The target is the head-to-tail stopper from Micromonospora, possibly a single domain of it.

Target sequence: MRYPDTVTVLRQTTADEYGNPGSGPHAPAGTWPGFLTGETVFAPPDADVQRGDRLVIGADTYDVEGDPARLRSPSRTVLTRVAVRLRRR

Starting minibinder: EEEEEEVEALLRRFRRFIKRNAKSLLRGGAGGDSAEVDRQLAEFIEEAAEIMRENRNAKRVLRRLLREFEEEFADDDAAEELINFLLAILPSW

Computed backbone of the complex, before any changes:
Amino acid sequence: MRYPDTVTVLRQTTADEYGNPGSGPHAPAGTWPGFLTGETVFAPPDADVQRGDRLVIGADTYDVEGDPARLRSPSRTVLTRVAVRLRRR
Amino acid sequence: EEEEEEVEALLRRFRRFIKRNAKSLLRGGAGGDSAEVDRQLAEFIEEAAEIMRENRNAKRVLRRLLREFEEEFADDDAAEELINFLLAILPSW
């Protein structure tokens, strides 16, 4: 295994239980390999992480800060870099 | 051999990059052009991967030099963390 962490993506649903758009609870949207280090998660280039997601890694949940970066060489996307902030509780 | 020299030359250029940019990569910080820093990291990984495809000893040299950099940057937490990440994913390059 090359990436040591398993990253579960939680994505905000389009509506909450009251029908309000863009305000629903976060629900599982996929699992990707990753590497949490510092305040950053590195992931493969195809990892589907987006602004507003939360990442569950081990026992902790993180907020994605800003847009994930797709690191590109001239020939391909090589890596995904995600700035994160640990959620309390 | 000559391709081992290519890996060494690549890593010496990348040494300066690590010193300047590890904090912004790992702390998500502002300051400087993050798109350019991201591009330079991607180019390093791709250039190293190309060398490793062409020379079976290049991976061993890259791992050795990254471990030497880890010792060199032991007092810079962000640089050390970035190097540990590169060592961890090296087998998949």

All structures here are computed, and every verdict on binding is a prediction from those models, not a measurement.

What does D38N/W93D do to the binder in round 1? D38, in helix 2, rests against the target's L71 and forms a salt bridge with its R81, while the terminal W93 has no lasting contact.

Result: The variant ranks better and becomes the baseline. N38 keeps L71 but gives up the salt bridge, and D93 stays free. The backbone of binder S24 and L25 now hydrogen-bonds to target R81. Removing the charge may free that arginine for these partners, though neither edit is tested alone.

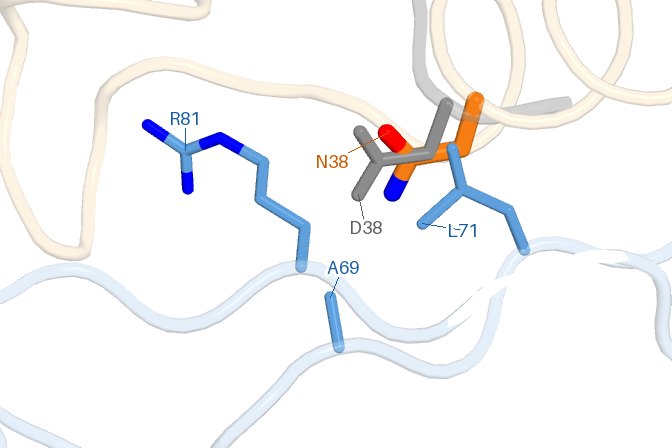
D38N beside target A69, L71 and R81, with the old side chain gray, the new one orange and target residues blue. Dashes in these pictures mark polar contacts in a single prediction; the text goes by what most predictions agree on, which may be fewer bonds.

How does I45M/E46T/A88D fare in round 2? In helix 2, I45 touches target M1 and V78, and E46 hydrogen-bonds to target S73 and S75 and pairs with R76. A88, in helix 4, meets target F35.

Result: It ranks far worse, and the complex cannot be modelled reliably. Losing the acid at 46 or putting one against an aromatic ring could each be costly.

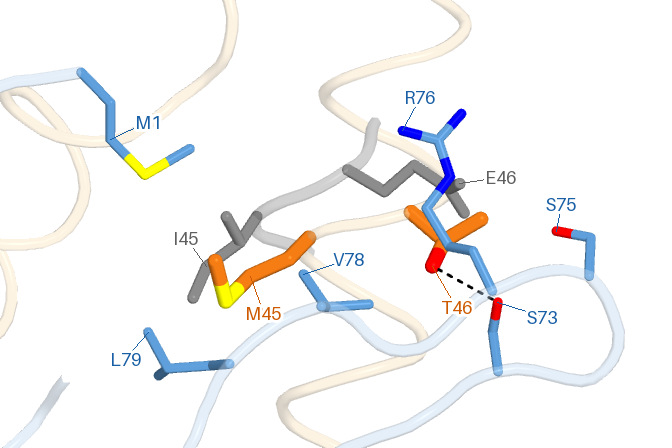
E46T and I45M with target M1, S73, S75, R76, V78 and L79.

What happens with I89A in round 3? This helix 4 isoleucine lies against the target's M1 and Y3.

Result: The edit is expected to hurt. A89 only grazes target R2, and binder S24 and G29 lose their backbone bonds to target R81. In this setting, a methyl group seems a poor substitute for the larger hydrophobic contact.

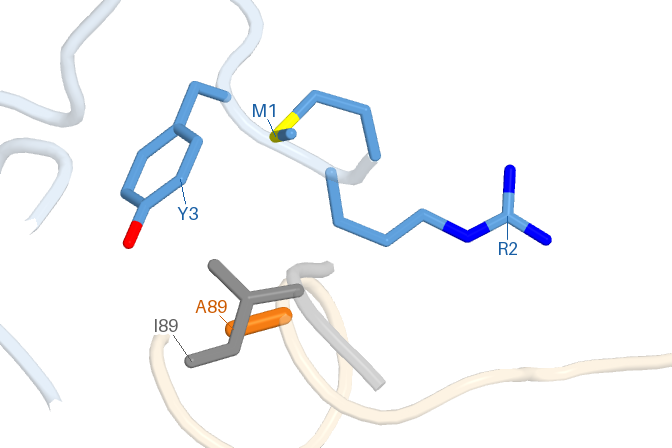
I89A near target M1, R2 and Y3.

Where does R39W/A42I/E81N lead in round 4? In helix 2, R39 brushes target R72, and A42 nestles among target L71, R72, S73 and V78. Binder E81, in helix 4, skims target T37 and G38.

Result: A far weaker binder is expected, with no dependable placement on the target. A branched side chain may not fit the space around A42, although the other edits could also contribute.

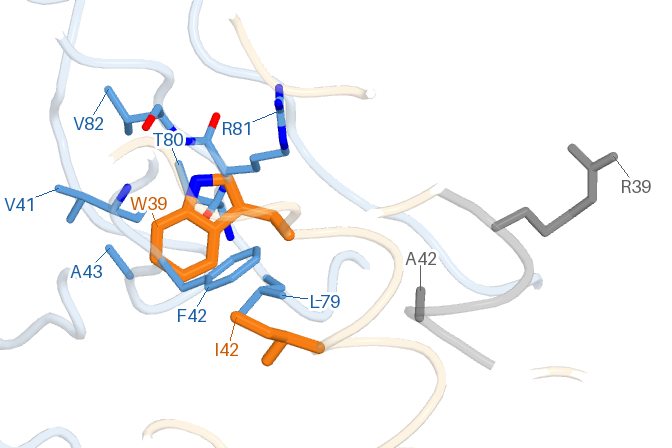
A42I and R39W laid onto the earlier design's pose, with target V41, F42, A43, L79, T80, R81 and V82.

Round 5 brings in aromatic rings with G29W/E46Y/N84F; what follows? The backbone of loop residue G29 bonds to target R81, E46 holds target S73, S75 and R76, and N84 in helix 4 lightly meets target F35.

Result: The design ranks far worse, and its position is uncertain. Tyrosine cannot form the salt bridge, and tryptophan may prevent a loop shape that glycine allows.

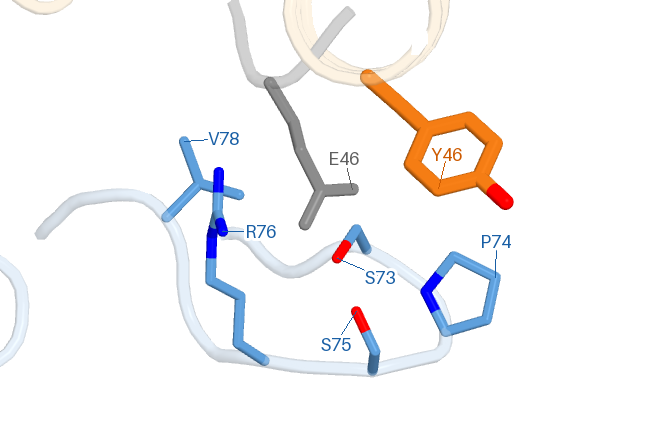
E46Y with target S73, P74, S75, R76 and V78.

What about V61L/E81L in round 6? V61, in helix 3, has no steady contact with the target, and E81 sits at the fringe by target T37 and G38.

Result: The pair is expected to hurt greatly. Both leucines keep much the same contacts, while binder G29 loses its bond to target R81 and binder R53 comes near the like-charged target R76. That repulsion may contribute, but the contacts hardly explain so large a drop.

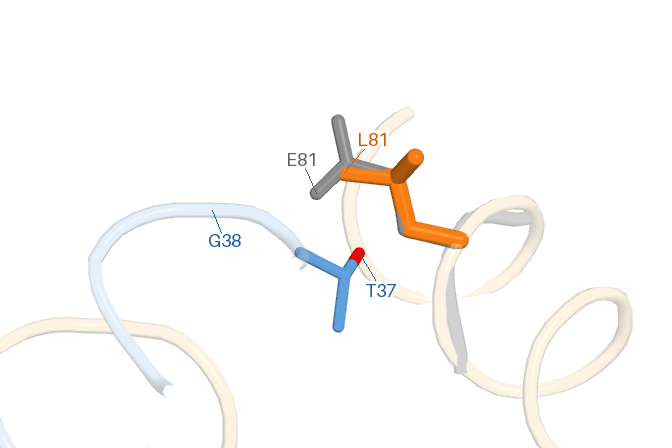
E81L next to target T37 and G38.

How does the binder respond to A42N/A49K/I89L in round 7? A42 faces the target strand around L71 to S73 and V78, A49 in helix 2 makes no regular contact, and I89 touches target M1 and Y3.

Result: It ranks far worse and yields no trustworthy complex. Crowding at 42 is again plausible, though untested by itself.

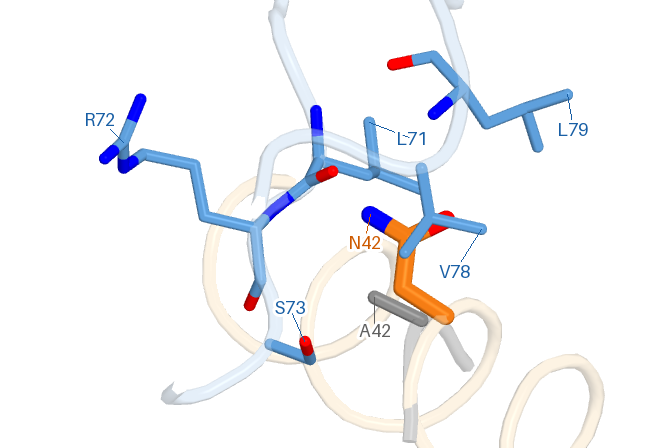
A42N laid onto the earlier design's pose, with target L71, R72, S73, V78 and L79.

What comes of E6A/L25M/I89A in round 8? In helix 1, E6 is away from the interface and the L25 backbone bonds to target T40 and R81. I89 still leans on target M1 and Y3.

Result: This is expected to be a much weaker binder, with no clear docking. I89A is already unfavorable alone, and methionine might further unsettle the backbone at 25.

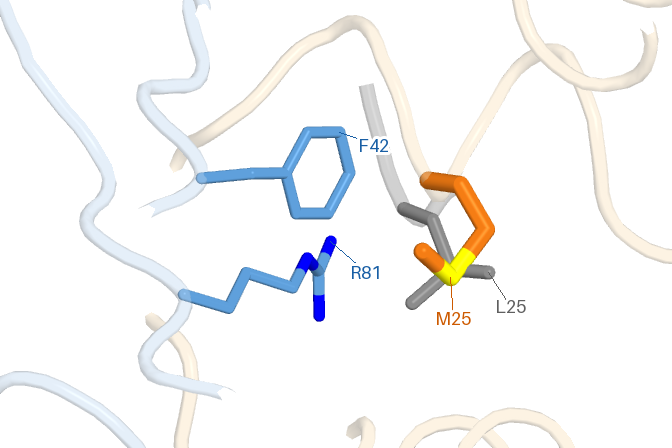
L25M with target F42 and R81.

How does round 9 go with I45A/E81Q/N84R? I45 covers target M1 and V78. E81 has only glancing contact with target T37 and G38, as N84 does with target F35.

Result: The ranking is far worse, and the model does not place the binder reliably. Trimming I45 may leave a hydrophobic gap, but the edits cannot be separated.

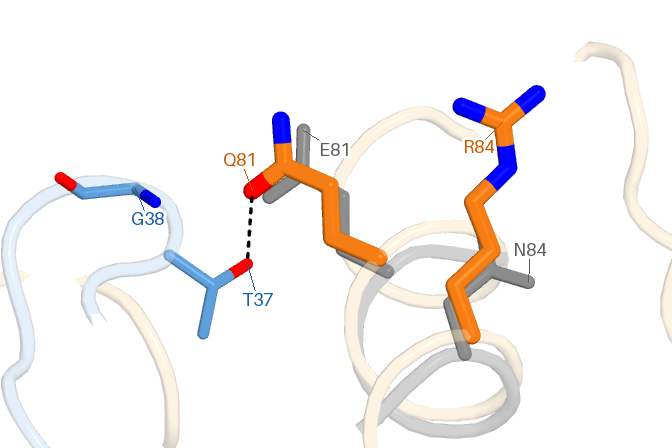
E81Q and N84R near target T37 and G38.

What does G31A/A88R/I89A bring in round 10? Loop residue G31 has no steady partner, A88 touches target F35, and I89 touches target M1 and Y3.

Result: A stronger binder is expected, and it becomes the baseline. A31 stays clear of the target and R88 lies against F35. A89 forms a backbone-to-backbone hydrogen bond with target R2, to which binder S92 also bonds. Since I89A alone ranks worse, the gain appears to need one or both companions. Arginine's long side chain may suit the ring of F35, while alanine lets the backbones approach.

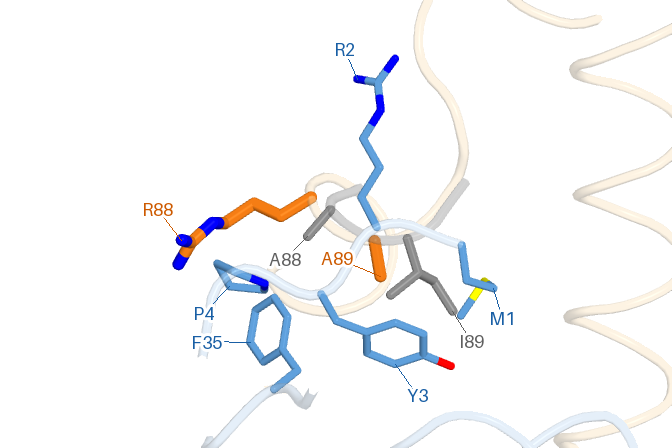
I89A and A88R with target M1, R2, Y3, P4 and F35.

What is the effect of E46D in round 11? E46 hydrogen-bonds to target S73 and S75, and both touches and pairs with R76.

Result: The ranking is about level, so E46 stays. D46 keeps the hydrogen bonds and salt bridge, suggesting that the carboxylate matters more than its reach.

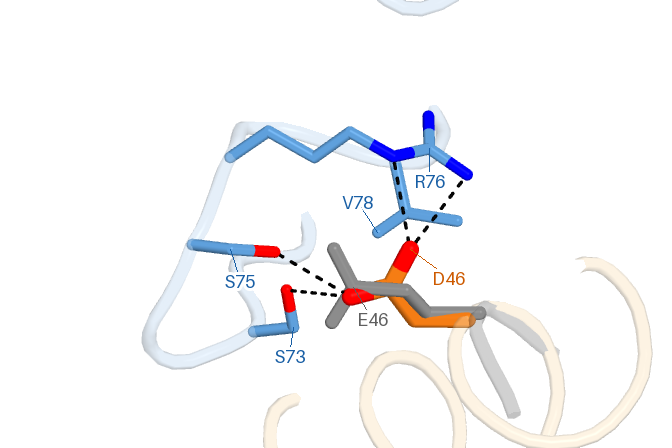
E46D with target S73, S75, R76 and V78.

What does P91V do in round 12? P91, in the binder's tail, just brushes target M1.

Result: The edit is expected to help and joins the baseline. V91 has no lasting target contact, but neighboring L90 now settles against target M1. Removing proline's backbone constraint may let the end of helix 4 sit more favorably.

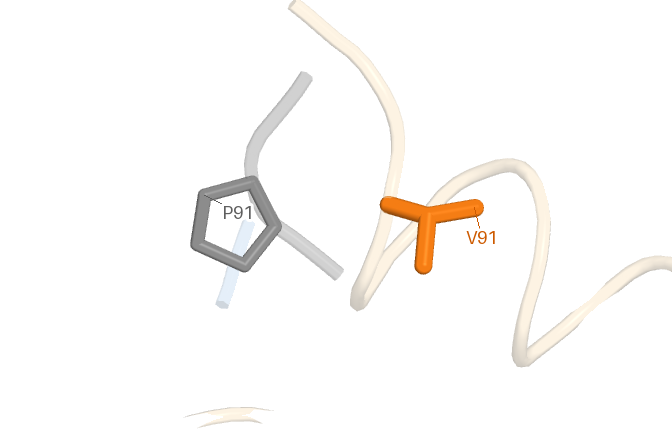
P91V, with the old binder laid onto the new pose and no target residue close enough to draw.

How does R27T fare in round 13? R27, in helix 1, lightly touches target G38, E39 and T40.

Result: It ranks worse. T27 grazes only T40. Target R81 loses its bonds to the backbone of binder S24 and G29 and bonds to binder N38 instead. The arginine at 27 may help position this segment, perhaps through attraction to the acidic target E39.

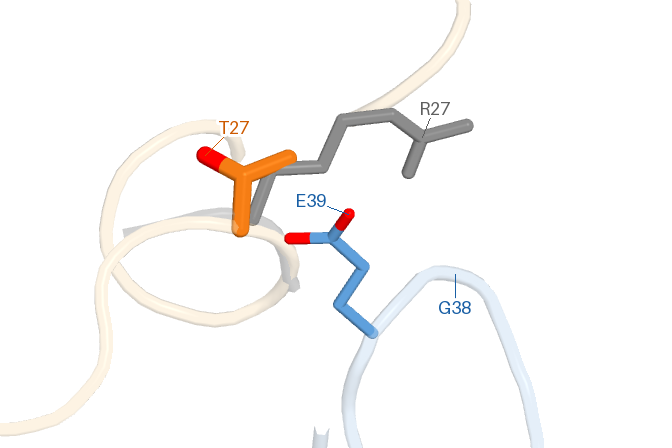
R27T beside target G38 and E39.

Round 14 tries E46D with V91 now in place; what happens? E46 still bonds to target S73 and S75 and pairs with R76.

Result: Little change in binding is expected, and the baseline stands. D46 preserves those links and also rests against S73 and R76, so either acid seems to serve.

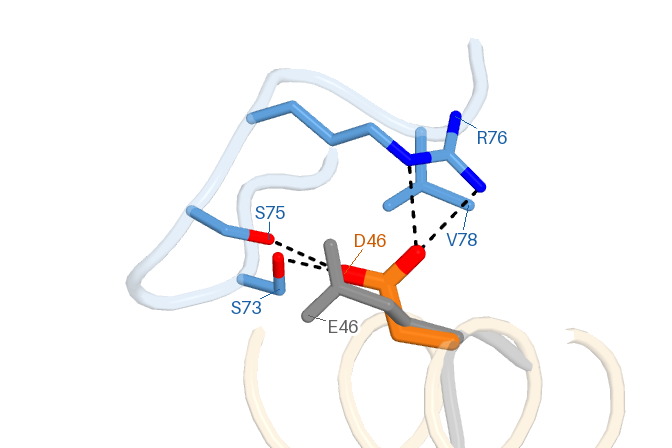
E46D among target S73, S75, R76 and V78.

What about E50D in round 15? E50, a turn further along helix 2, has no regular target contact.

Result: The two designs rank about the same, and E50 is kept. D50 comes only marginally near target R76, probably too loosely to matter.

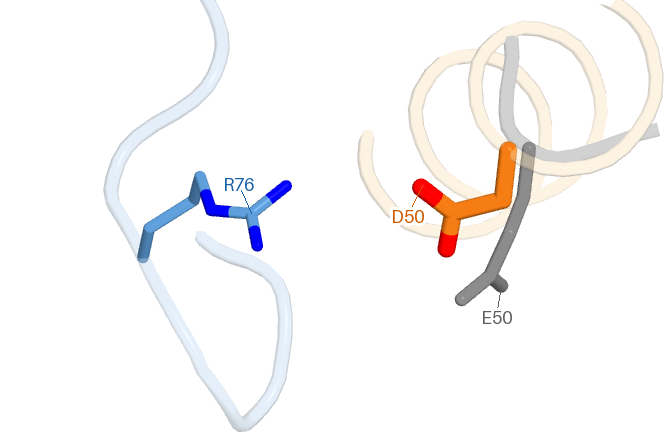
E50D near target R76.

Where does L26F/E81L/L90I take the design in round 16? L26, in helix 1, bonds through its backbone to target E39 and T40 and leans on F42. E81 skims target T37 and G38, and L90 touches target M1.

Result: These edits are expected to hurt badly. F26 touches T40 and F42 but loses the backbone bonds, as binder L25 does with T40 and binder S24 and G29 do with target R81. L81 brushes T37, and I90 keeps M1. The ring may push helix 1 out of register, although E81L also appears in the large drop of round 6.

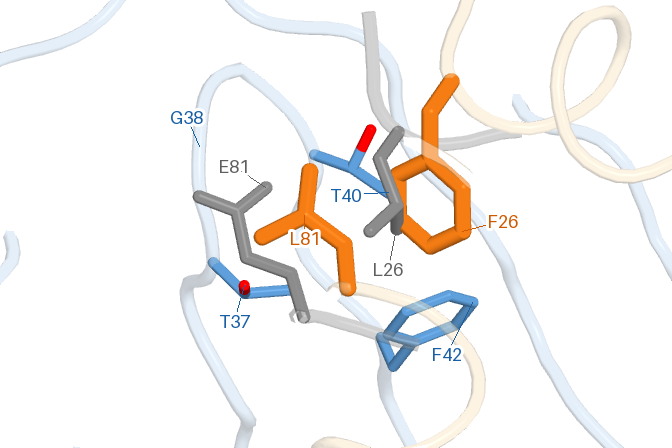
L26F and E81L with target T37, G38, T40 and F42.

What does A42L/A89V do in round 17? A42 sits against target L71, R72, S73 and V78, while A89 touches target F35 and bonds to the backbone of target R2.

Result: The variant ranks far worse, without a credible docked model. Both alanines lie close to the target, so extra bulk at either could force the surfaces apart.

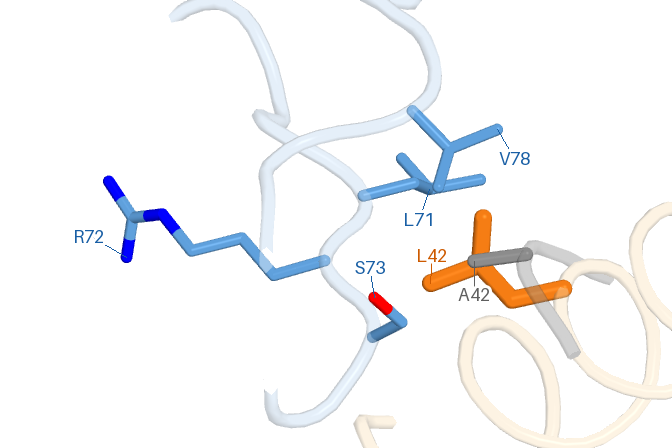
A42L with target L71, R72, S73 and V78.

How does L26Y/R27I turn out in round 18? L26 bonds to target E39 and T40 and contacts F42, while R27 grazes target G38 to T40.

Result: A far weaker binder is expected. Neither new residue holds a steady contact, and binder S24 and L25 lose their backbone bonds to the target. Binder E81 gains contacts with target T37 to E39, apparently too little to compensate. As with phenylalanine, a ring at 26 may dislodge this segment, and losing R27 probably adds to the cost.

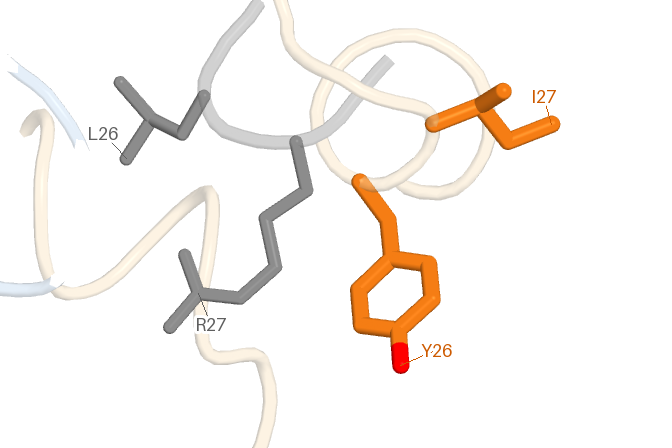
L26Y and R27I, with the old binder laid onto the new pose and no target residue close enough to draw.

The best design overall comes from round 12 and carries G31A/D38N/A88R/I89A/P91V/W93D. It ranks far better than the start, and its interface is predicted with confidence.

Final sequence: EEEEEEVEALLRRFRRFIKRNAKSLLRGGAAGDSAEVNRQLAEFIEEAAEIMRENRNAKRVLRRLLREFEEEFADDDAAEELINFLLRALVSD

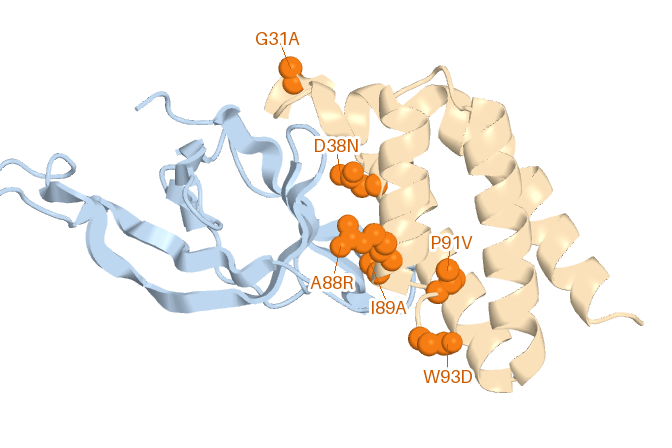
The whole final complex, with the target pale blue, the binder pale orange and side chains that differ from the start as orange spheres.

For this target, the predictions favor a binder whose backbone at S24, L25, L26 and G29 can hydrogen-bond to target E39, T40 and R81. Leucine at 26 against target F42 and arginine at 27 seem to support that arrangement.

Along helix 2, they favor neutral N38 and hydrophobic L41 against target L71, a small A42, and I45 over target V78. Position 46 suits either acid, facing target S73, S75 and R76.

In helix 4, binder F85, never varied, covers target M1, F35, F42 and L79. R88 meets target F35, A89 reaches the backbone of target R2, and L90 touches target M1. Alanine at 89 is favored only in company with A31 and R88, and valine is preferred to proline at 91.

The predictions argue against threonine at binder position 27 and, less firmly because these edits always come with others, against larger residues at 42, rings at 26, losing the acid at 46, and replacing I45 or E81.